Mutational analysis of a nanobody against a Marinimicrobia DUF503 protein

A strand methionine, flanked by loop leucine, proline and valine residues, marked the site studied on the DUF503 domain-containing protein from a Marinimicrobia bacterium. Around this nonpolar patch lay arginines, a serine and the polar end of a helix. All structures and binding effects described here came from calculation, not experiment.

Target sequence: MAVGILHLELRLLSPRSLKEKRSILKPLKNYLQKTHGVSVAEVEHQDSWQLTGLEIALVSNDRSFLQTALSQLSRSLENKFPVMLSREQVELR

Starting nanobody, 115 residues: EVQLVESGGGLVQAGESLRLSCAASGSISNIKMMGWYRQPPGKQREGVAAIGSDGQTAYAESVKGRFAISKANAKNTVYLQMNSLRPEDTAVYYCKVLGSEGAYWGQGTQVTVSS

The two are predicted to dock like this:
Amino acid sequence: MAVGILHLELRLLSPRSLKEKRSILKPLKNYLQKTHGVSVAEVEHQDSWQLTGLEIALVSNDRSFLQTALSQLSRSLENKFPVMLSREQVELR
Amino acid sequence: EVQLVESGGGLVQAGESLRLSCAASGSISNIKMMGWYRQPPGKQREGVAAIGSDGQTAYAESVKGRFAISKANAKNTVYLQMNSLRPEDTAVYYCKVLGSEGAYWGQGTQVTVSS
Repeated sequence: MAVGILHLELRLLSPRSLKEKRSILKPLKNYLQKTHGVSVAEVEHQDSWQLTGLEIALVSNDRSFLQTALSQLSRSLENKFPVMLSREQVELR
Repeated sequence: EVQLVESGGGLVQAGESLRLSCAASGSISNIKMMGWYRQPPGKQREGVAAIGSDGQTAYAESVKGRFAISKANAKNTVYLQMNSLRPEDTAVYYCKVLGSEGAYWGQGTQVTVSS
């Protein structure tokens, strides 16, 4: 049994306020939860409209699956949302 | 079918400049973002620069002040001006265009910076 954690930092191109940031992040977080079955929370840069730090978690007994599944999430986001990946790190516990 | 075609890559010496271009061969509906990514040898792909539909830009910290992204809206073309190139900028550079139907990626152009 392992827990995979994906640490993402994303730059957001559109928002001009924290309200606009939340209107982008809500659908983004819902997409991750519904489409990929992961848990997600914003953990850094909550007071910035231009950056978000996310932690994303998935549980499996297959470490190779965790690495692959979590590594795909950043590309899925970049292919659907107007964001640019700043940092990405997969951690298996 | 939409294709993105990168050009302008090559071999240069450290301190020199290159300008990359990327043009779409078809129509892309409601372009939301255009950008440049790179994959250095043996490393993961990373974002370099992006430009939004309203002209807002974002840059990786390692290229701020040296690289400039711009676009020609009428031509669905995005450019990357790369000044003060360093050996660590050596990578395959990919363009990306995000429209309403999803993202399109180019095949990449090699940039090599020798010391």

Numbering is sequential along each chain and follows no antibody scheme. At the start, binder Met33 and Ala50 lay against target Leu13 and Met84, binder Asp54 formed a salt bridge with target Arg16, and CDR3 met the target from Glu78 to Pro82. Each step mutated the working design, the best binder up to that point, and was compared with it.

Step 1 introduced Met33Trp + Gln56Trp. In CDR1, Met33 had covered target Leu13, Pro82, Val83 and Met84, while Gln56 in CDR2 had rested against target Arg16. The variant was predicted to bind far more weakly and was discarded. It could not be placed reliably on the target, perhaps because one or both indole rings were too bulky.

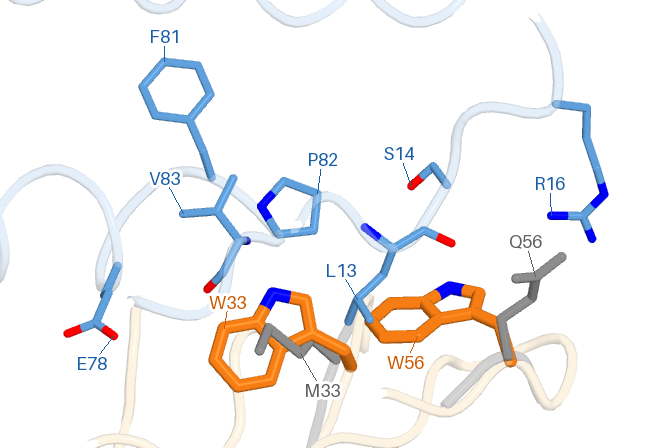
Met33Trp + Gln56Trp laid onto the earlier pose near target Leu13, Arg16 and Pro82, with old side chains gray, new ones orange and target residues blue. Throughout, dashed lines are the polar contacts of just the one model drawn; a bond that most other predictions lack is treated as absent in the text.

Step 2 made Ala50Ile + Ala103Val. Ala50 in CDR2 had touched target Leu13 and Met84, and Ala103 in CDR3 had touched target Asn79. The modelled interaction got stronger, and this became the working design. Ile50 additionally reached target Val83, Val103 stayed against Asn79, and the backbone of binder Thr57 hydrogen-bonded to target Ser14. Extra nonpolar contact from either mutation may have outweighed the loss of the Asp54 salt bridge.

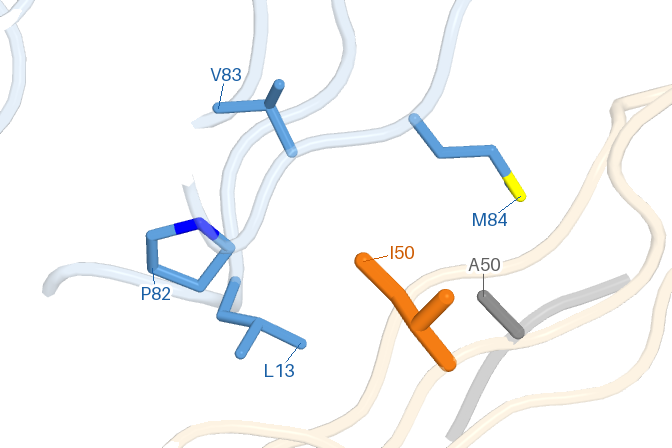
Ala50Ile beside target Leu13, Pro82, Val83 and Met84.

Step 3 tested Tyr59Leu + Leu98Tyr. The Tyr59 backbone had hydrogen-bonded to target Arg11, and Leu98 in CDR3 had contacted target Lys80 and Phe81. Predicted binding hardly changed, so the working design stayed. The nanobody repositioned, with Tyr98 against target Ser14 and Pro82 and Leu59 grazing Met84. Framework Tyr37 and Arg45 gained hydrogen bonds to the target's Val83 backbone and Asn79, respectively, apparently offsetting contacts lost in CDR2.

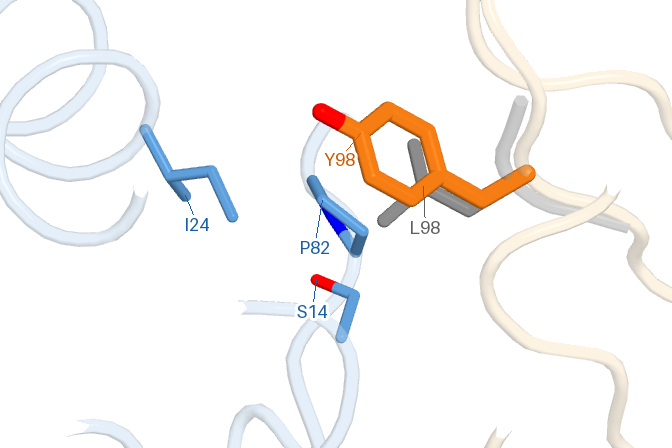
Leu98Tyr near target Ser14, Ile24 and Pro82, with the old binder laid onto the new pose.

In step 4, Ile51Phe + Thr57Ser replaced an isoleucine at the fringe of target Leu13 and the threonine whose backbone bonded to target Ser14. The pair was predicted to be harmful and was dropped. Both new residues only brushed Leu13, and the backbone bond disappeared. Because serine has the same backbone groups as threonine, a rearrangement of CDR2 seemed the likely cause.

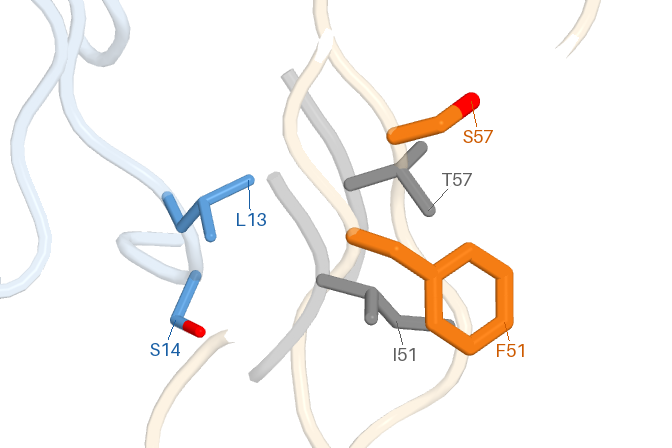
Ile51Phe + Thr57Ser near target Leu13 and Ser14.

Step 5 combined Gln56Arg + Ala58Met + Val103Ala. Gln56 had lain against target Leu13 and Ser14, Ala58 had been at the margin of Arg11, Leu12, Leu13 and Met84, and Val103 had met Asn79. The modelled interaction got weaker, and none was kept. Met58 made fuller contact and Ala103 gained a backbone hydrogen bond to target Asn79, but Arg56 sat near target Arg16. That repulsion, and a lost salt bridge between binder Glu61 and target Arg11, may have outweighed the gains.

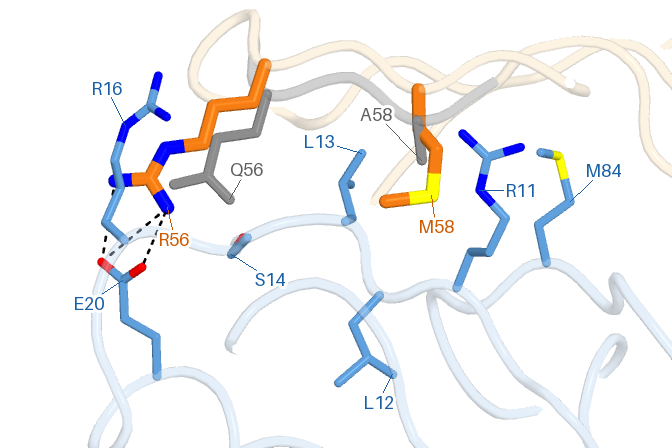
Gln56Arg + Ala58Met near target Arg11, Leu13, Arg16 and Met84.

Step 6 made Ile50Ala + Asp54Gln. Ile50 had contacted target Leu13, Val83 and Met84, whereas Asp54 no longer had a steady partner. Predicted to bind more tightly, this variant became the working design, with Val103 retained. Gln54 lay along target Arg16 and hydrogen-bonded to it, plausibly helped by its longer reach. Ala50 gave up target Val83, but binder Met33 regained it, and binder Gln56 bonded to the target's Leu13 backbone.

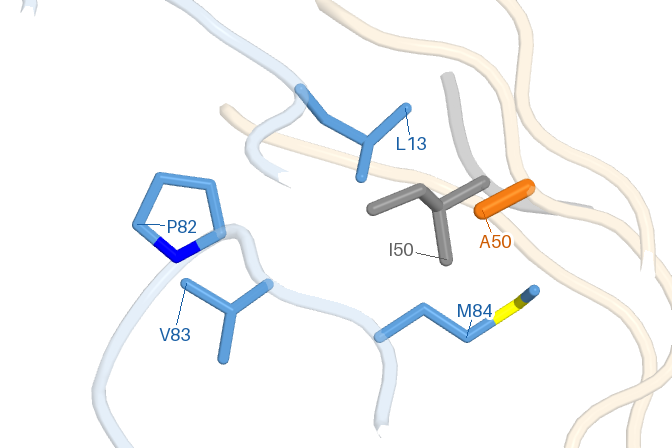
Ile50Ala beside target Leu13, Pro82, Val83 and Met84.

Step 7 tried Gln56Asp + Ala58Tyr. Gln56 had hydrogen-bonded to the backbone of target Leu13 and Ser14, and Ala58 had touched target Arg11 and Leu13. The combination was predicted to be very harmful and was rejected. Asp56 formed a salt bridge with target Arg16, and Tyr58 lay against Arg11 and Met84. The ion pair was probably a poor exchange for the backbone bonds of glutamine, whose amide can both donate and accept.

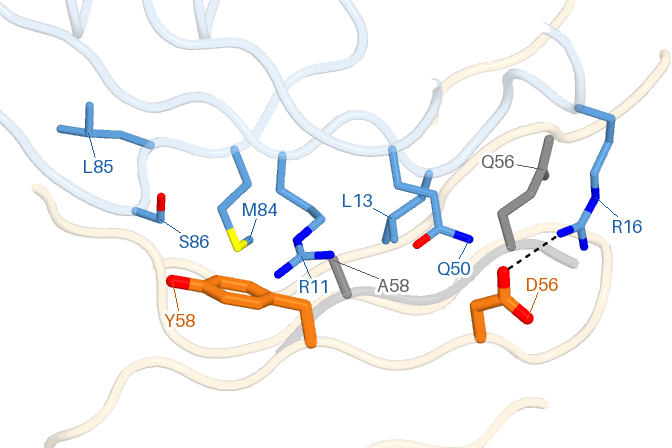
Gln56Asp + Ala58Tyr near target Arg11, Leu13, Arg16 and Met84.

Step 8 applied Lys32Leu + Gln56Asp + Ala58Tyr, repeating that pair while replacing a CDR1 lysine that only skimmed target Pro82. Predicted binding was again far weaker, leaving the working design unchanged. Leu32 remained just as peripheral, and Asp56 and Tyr58 found the same partners as before, so the leucine apparently offered little compensation.

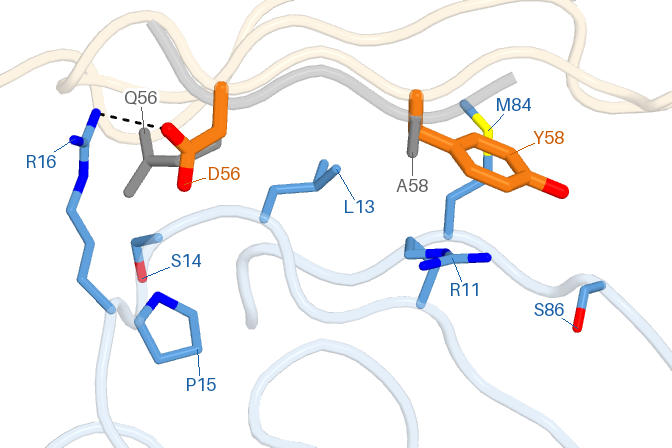
Gln56Asp + Ala58Tyr near target Arg11, Ser14, Arg16 and Met84.

Step 9 used Lys32Leu + Ala58Tyr, again changing the residues near target Pro82 and against target Arg11 and Leu13. The modelled interaction got weaker, though less severely, and the variant was set aside. Comparison with step 8 attributed the extra penalty there to Gln56Asp. Here Tyr58 traded target Leu13 for Met84 and binder Met33 lost target Val83, suggesting that the ring fitted imperfectly in this orientation.

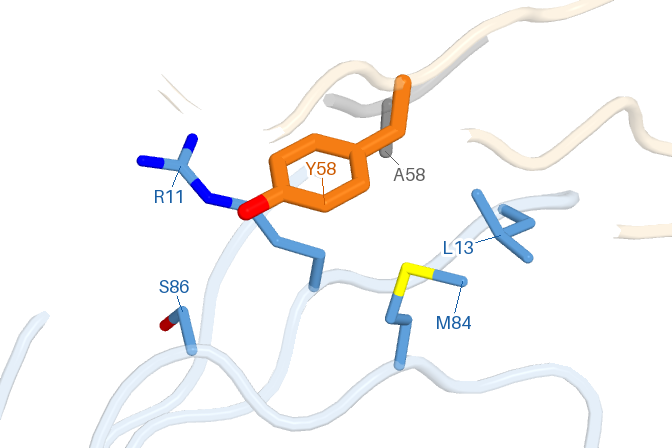
Ala58Tyr beside target Arg11, Leu13, Met84 and Ser86.

Step 10 brought in Met33Pro + Gln54Asp + Val103Ile. Met33 had covered target Leu13, Pro82 and Val83, Gln54 had bonded to Arg16, and Val103 had touched Asn79. The set was predicted to be strongly harmful and was not adopted. No dependable binding orientation emerged. Proline may have distorted the binder's backbone, but the three effects could not be separated.

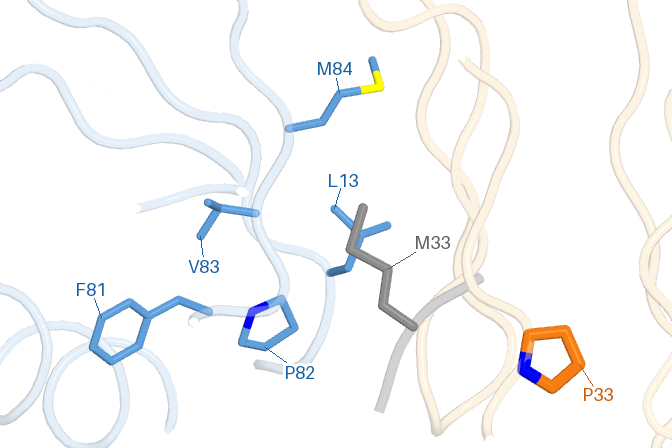
Met33Pro laid onto the earlier pose near target Leu13, Pro82, Val83 and Met84.

In step 11, Met33Ala + Gln54Ser shortened the side chains facing the target's nonpolar patch and Arg16. The change was predicted to be harmless but gave no advantage and was not retained. Ala33 kept only target Pro82, and Ser54 just reached Ser14. Binder Ala58 gained target Met84 while losing Leu13. The contacts did not explain why so much trimming was tolerated.

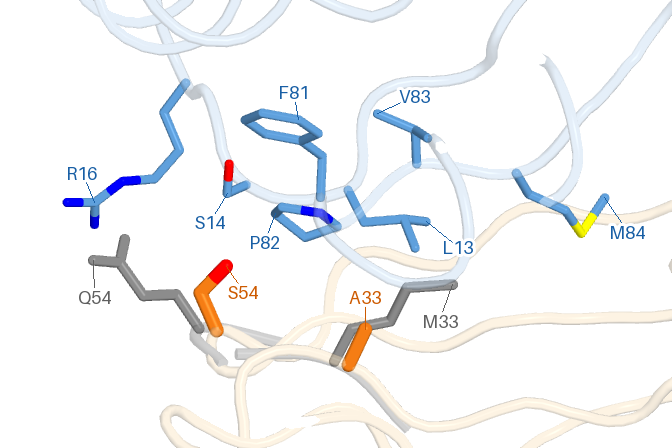
Met33Ala + Gln54Ser near target Leu13, Ser14, Arg16 and Pro82.

Step 12 made Met33Phe + Gln56Arg, altering the methionine over target Leu13, Pro82 and Val83 and the glutamine bonded to the Leu13 and Ser14 backbone. The modelled interaction got much weaker, and the working design stood. Phe33 kept the methionine's partners, while Arg56 turned to the target's Pro15 backbone and Gln50. Losing the glutamine's bonds probably contributed, as may the lost hydrogen bond between binder Tyr37 and target Glu78.

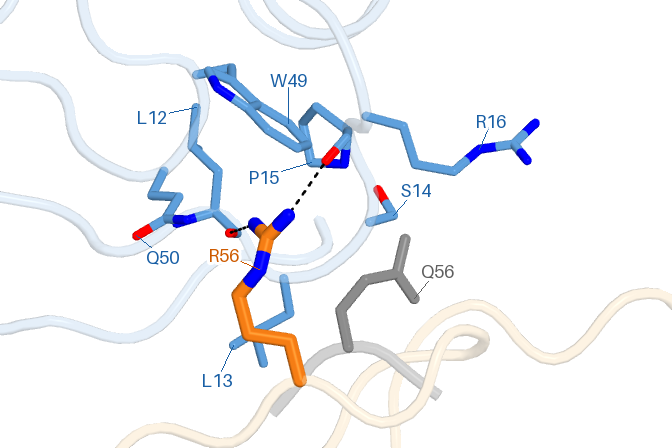
Gln56Arg near target Leu13, Ser14, Pro15 and Gln50.

Step 13 tested Ala58Ile + Tyr59Phe. Ala58 had touched target Arg11 and Leu13, and Tyr59 had been only loosely near Arg11 and Met84. The effect was predicted to be neutral, and neither was carried forward. Ile58 added target Met84, while Phe59 stayed marginal. The gain seemed to be cancelled as binder Ala50 and Gln56 lost their respective contact and backbone bond with target Leu13.

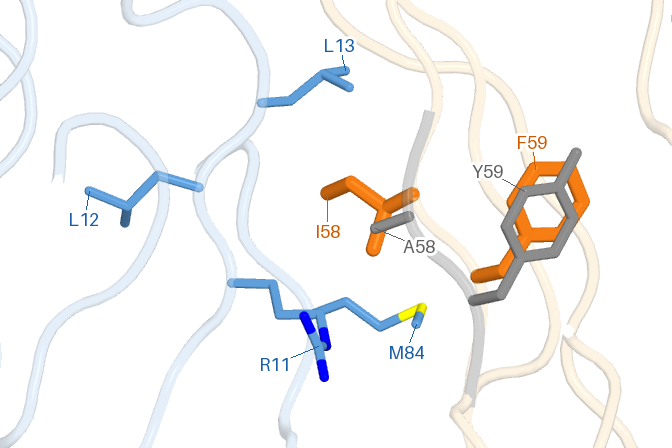
Ala58Ile + Tyr59Phe near target Arg11, Leu12, Leu13 and Met84.

Step 14 paired Ala58Leu + Lys96Tyr. Ala58 had met target Arg11 and Leu13, and Lys96 in CDR3 had hydrogen-bonded to the backbone of target Glu78. This variant was predicted to bind far more weakly and was discarded. Leu58 had the same partners as Ile58, but Tyr96 merely grazed target Val83, and binder Gln56 lost its backbone bonds. Removal of the lysine was a likely factor, since its ammonium group suits exposed carbonyls at a helix end.

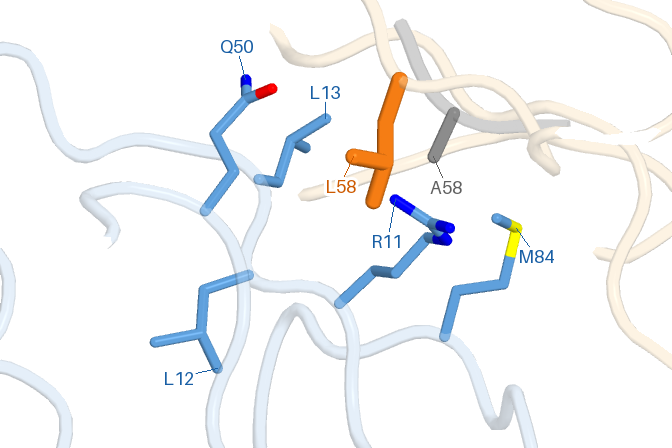
Ala58Leu beside target Arg11, Leu13, Gln50 and Met84.

Step 15 introduced Ala50Leu + Gly52Glu + Tyr59His, all in CDR2. Ala50 had contacted target Leu13 and Met84, while Gly52 had lain at the edge of Leu13 and Tyr59 at the edge of Arg11 and Met84. Predicted binding fell sharply, and the mutations were dropped. The model yielded no trustworthy complex. A charged side chain replacing glycine beside target Leu13 was one possible cause.

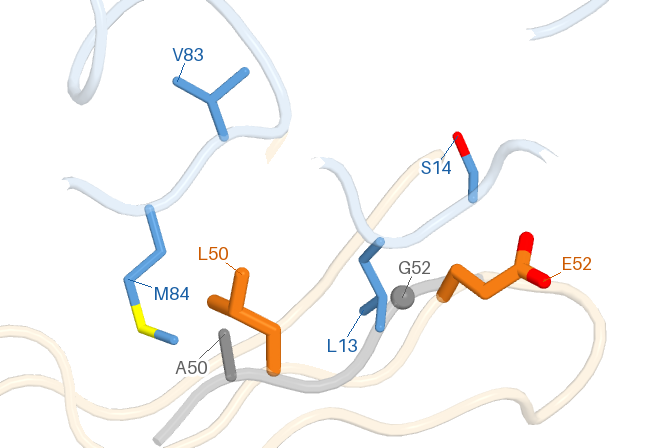
Ala50Leu + Gly52Glu laid onto the earlier pose near target Leu13, Ser14, Val83 and Met84.

Step 16 combined Lys32Leu + Ala58Tyr + Leu98Ala. Lys32 had skimmed target Pro82, Ala58 had touched Arg11 and Leu13, and Leu98 had rested against Lys80, Phe81 and Pro82. The modelled interaction got much stronger, and this became the working design. The nanobody settled into a new orientation, with Ala98 touching only target Pro82. Leu32 contacted target Ser14 and Pro82 and bonded to Ser14 through its backbone, while Tyr58 spanned target Arg11, Leu13, Met84 and Ser86. Binder Tyr37 bonded to the target's Val83 backbone, although binder Gln54 lost its bond to Arg16.

Only Leu98Ala distinguished this variant from step 9, so it made the difference in this background. Leu98 had probably held the binder in an orientation that suited Leu32 and Tyr58 poorly, a reading consistent with the repositioning that accompanied Tyr98 in step 3.

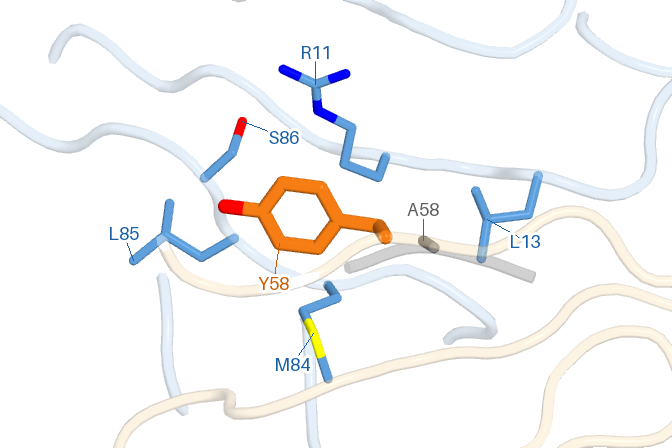
Ala58Tyr beside target Arg11, Leu13, Met84, Leu85 and Ser86.

Step 17 made Met33Val + Ala50Phe + Gln56Thr. Met33 had covered target Leu12, Leu13, Pro82, Val83 and Met84, Ala50 had touched Met84, and Gln56 had bonded to the Leu13 backbone. The set was predicted to be harmful and was not kept. Val33 lost target Leu12 and Val83, Phe50 found no new partner, and Thr56 lost the backbone bond. Binder Leu32 and Ser53 also lost backbone bonds to target Ser14, suggesting a loosened hold on that loop.

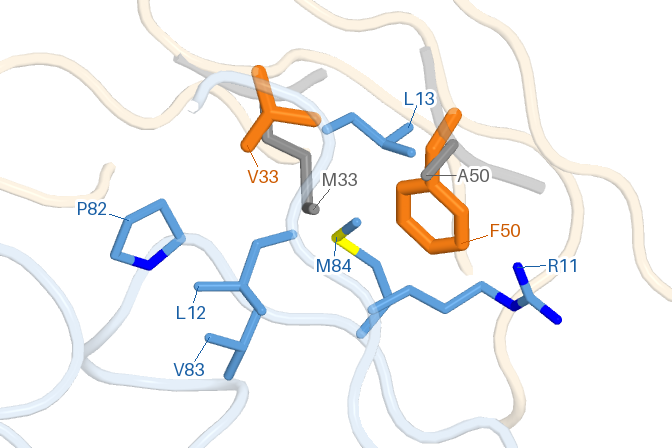
Met33Val + Ala50Phe near target Leu12, Leu13, Pro82, Val83 and Met84.

The best design overall came from step 16 and carried Lys32Leu + Asp54Gln + Ala58Tyr + Leu98Ala + Ala103Val. It had a confidently modelled interface and was predicted to bind far more tightly than the starting nanobody.

Final sequence: EVQLVESGGGLVQAGESLRLSCAASGSISNILMMGWYRQPPGKQREGVAAIGSQGQTYYAESVKGRFAISKANAKNTVYLQMNSLRPEDTAVYYCKVAGSEGVYWGQGTQVTVSS

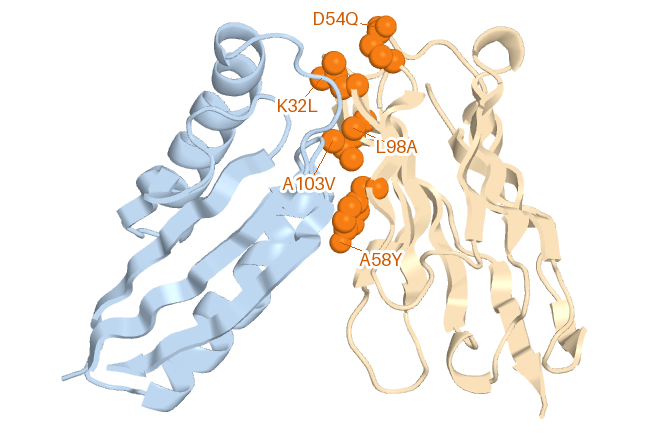
The final complex, with the target pale blue, the binder pale orange and side chains that differ from the start as orange spheres.

Overall, the predictions favored nonpolar coverage of target Leu13, Pro82 and Met84, ringed by hydrogen bonds to the target backbone. On the binder, that meant flexible Met33 and small Ala50 at the center, with Leu32 and Tyr58 at the edges when accompanied by Ala98. Gln56 held the target's Leu13 backbone, Ser53 bonded to target Ser14, and Lys96 engaged the backbone of target Glu78, Phe81 and Val83. Binder Gln54 lay along target Arg16, and Val103 covered target Asn79 to Phe81. Framework Tyr37, Gln44, Arg45 and Trp105 added hydrogen bonds to target Val83, Arg75 and Asn79.

The predictions disfavored replacing binder Gln56, most clearly with aspartate despite its salt bridge. Variants with an aromatic residue or proline at binder position 33, phenylalanine or leucine at 50, glutamate at 52 or tyrosine at 96 also fared poorly, although those mutations were never tested alone. Larger side chains were favored only where the rest of the interface could accommodate them with its backbone hydrogen bonding largely intact.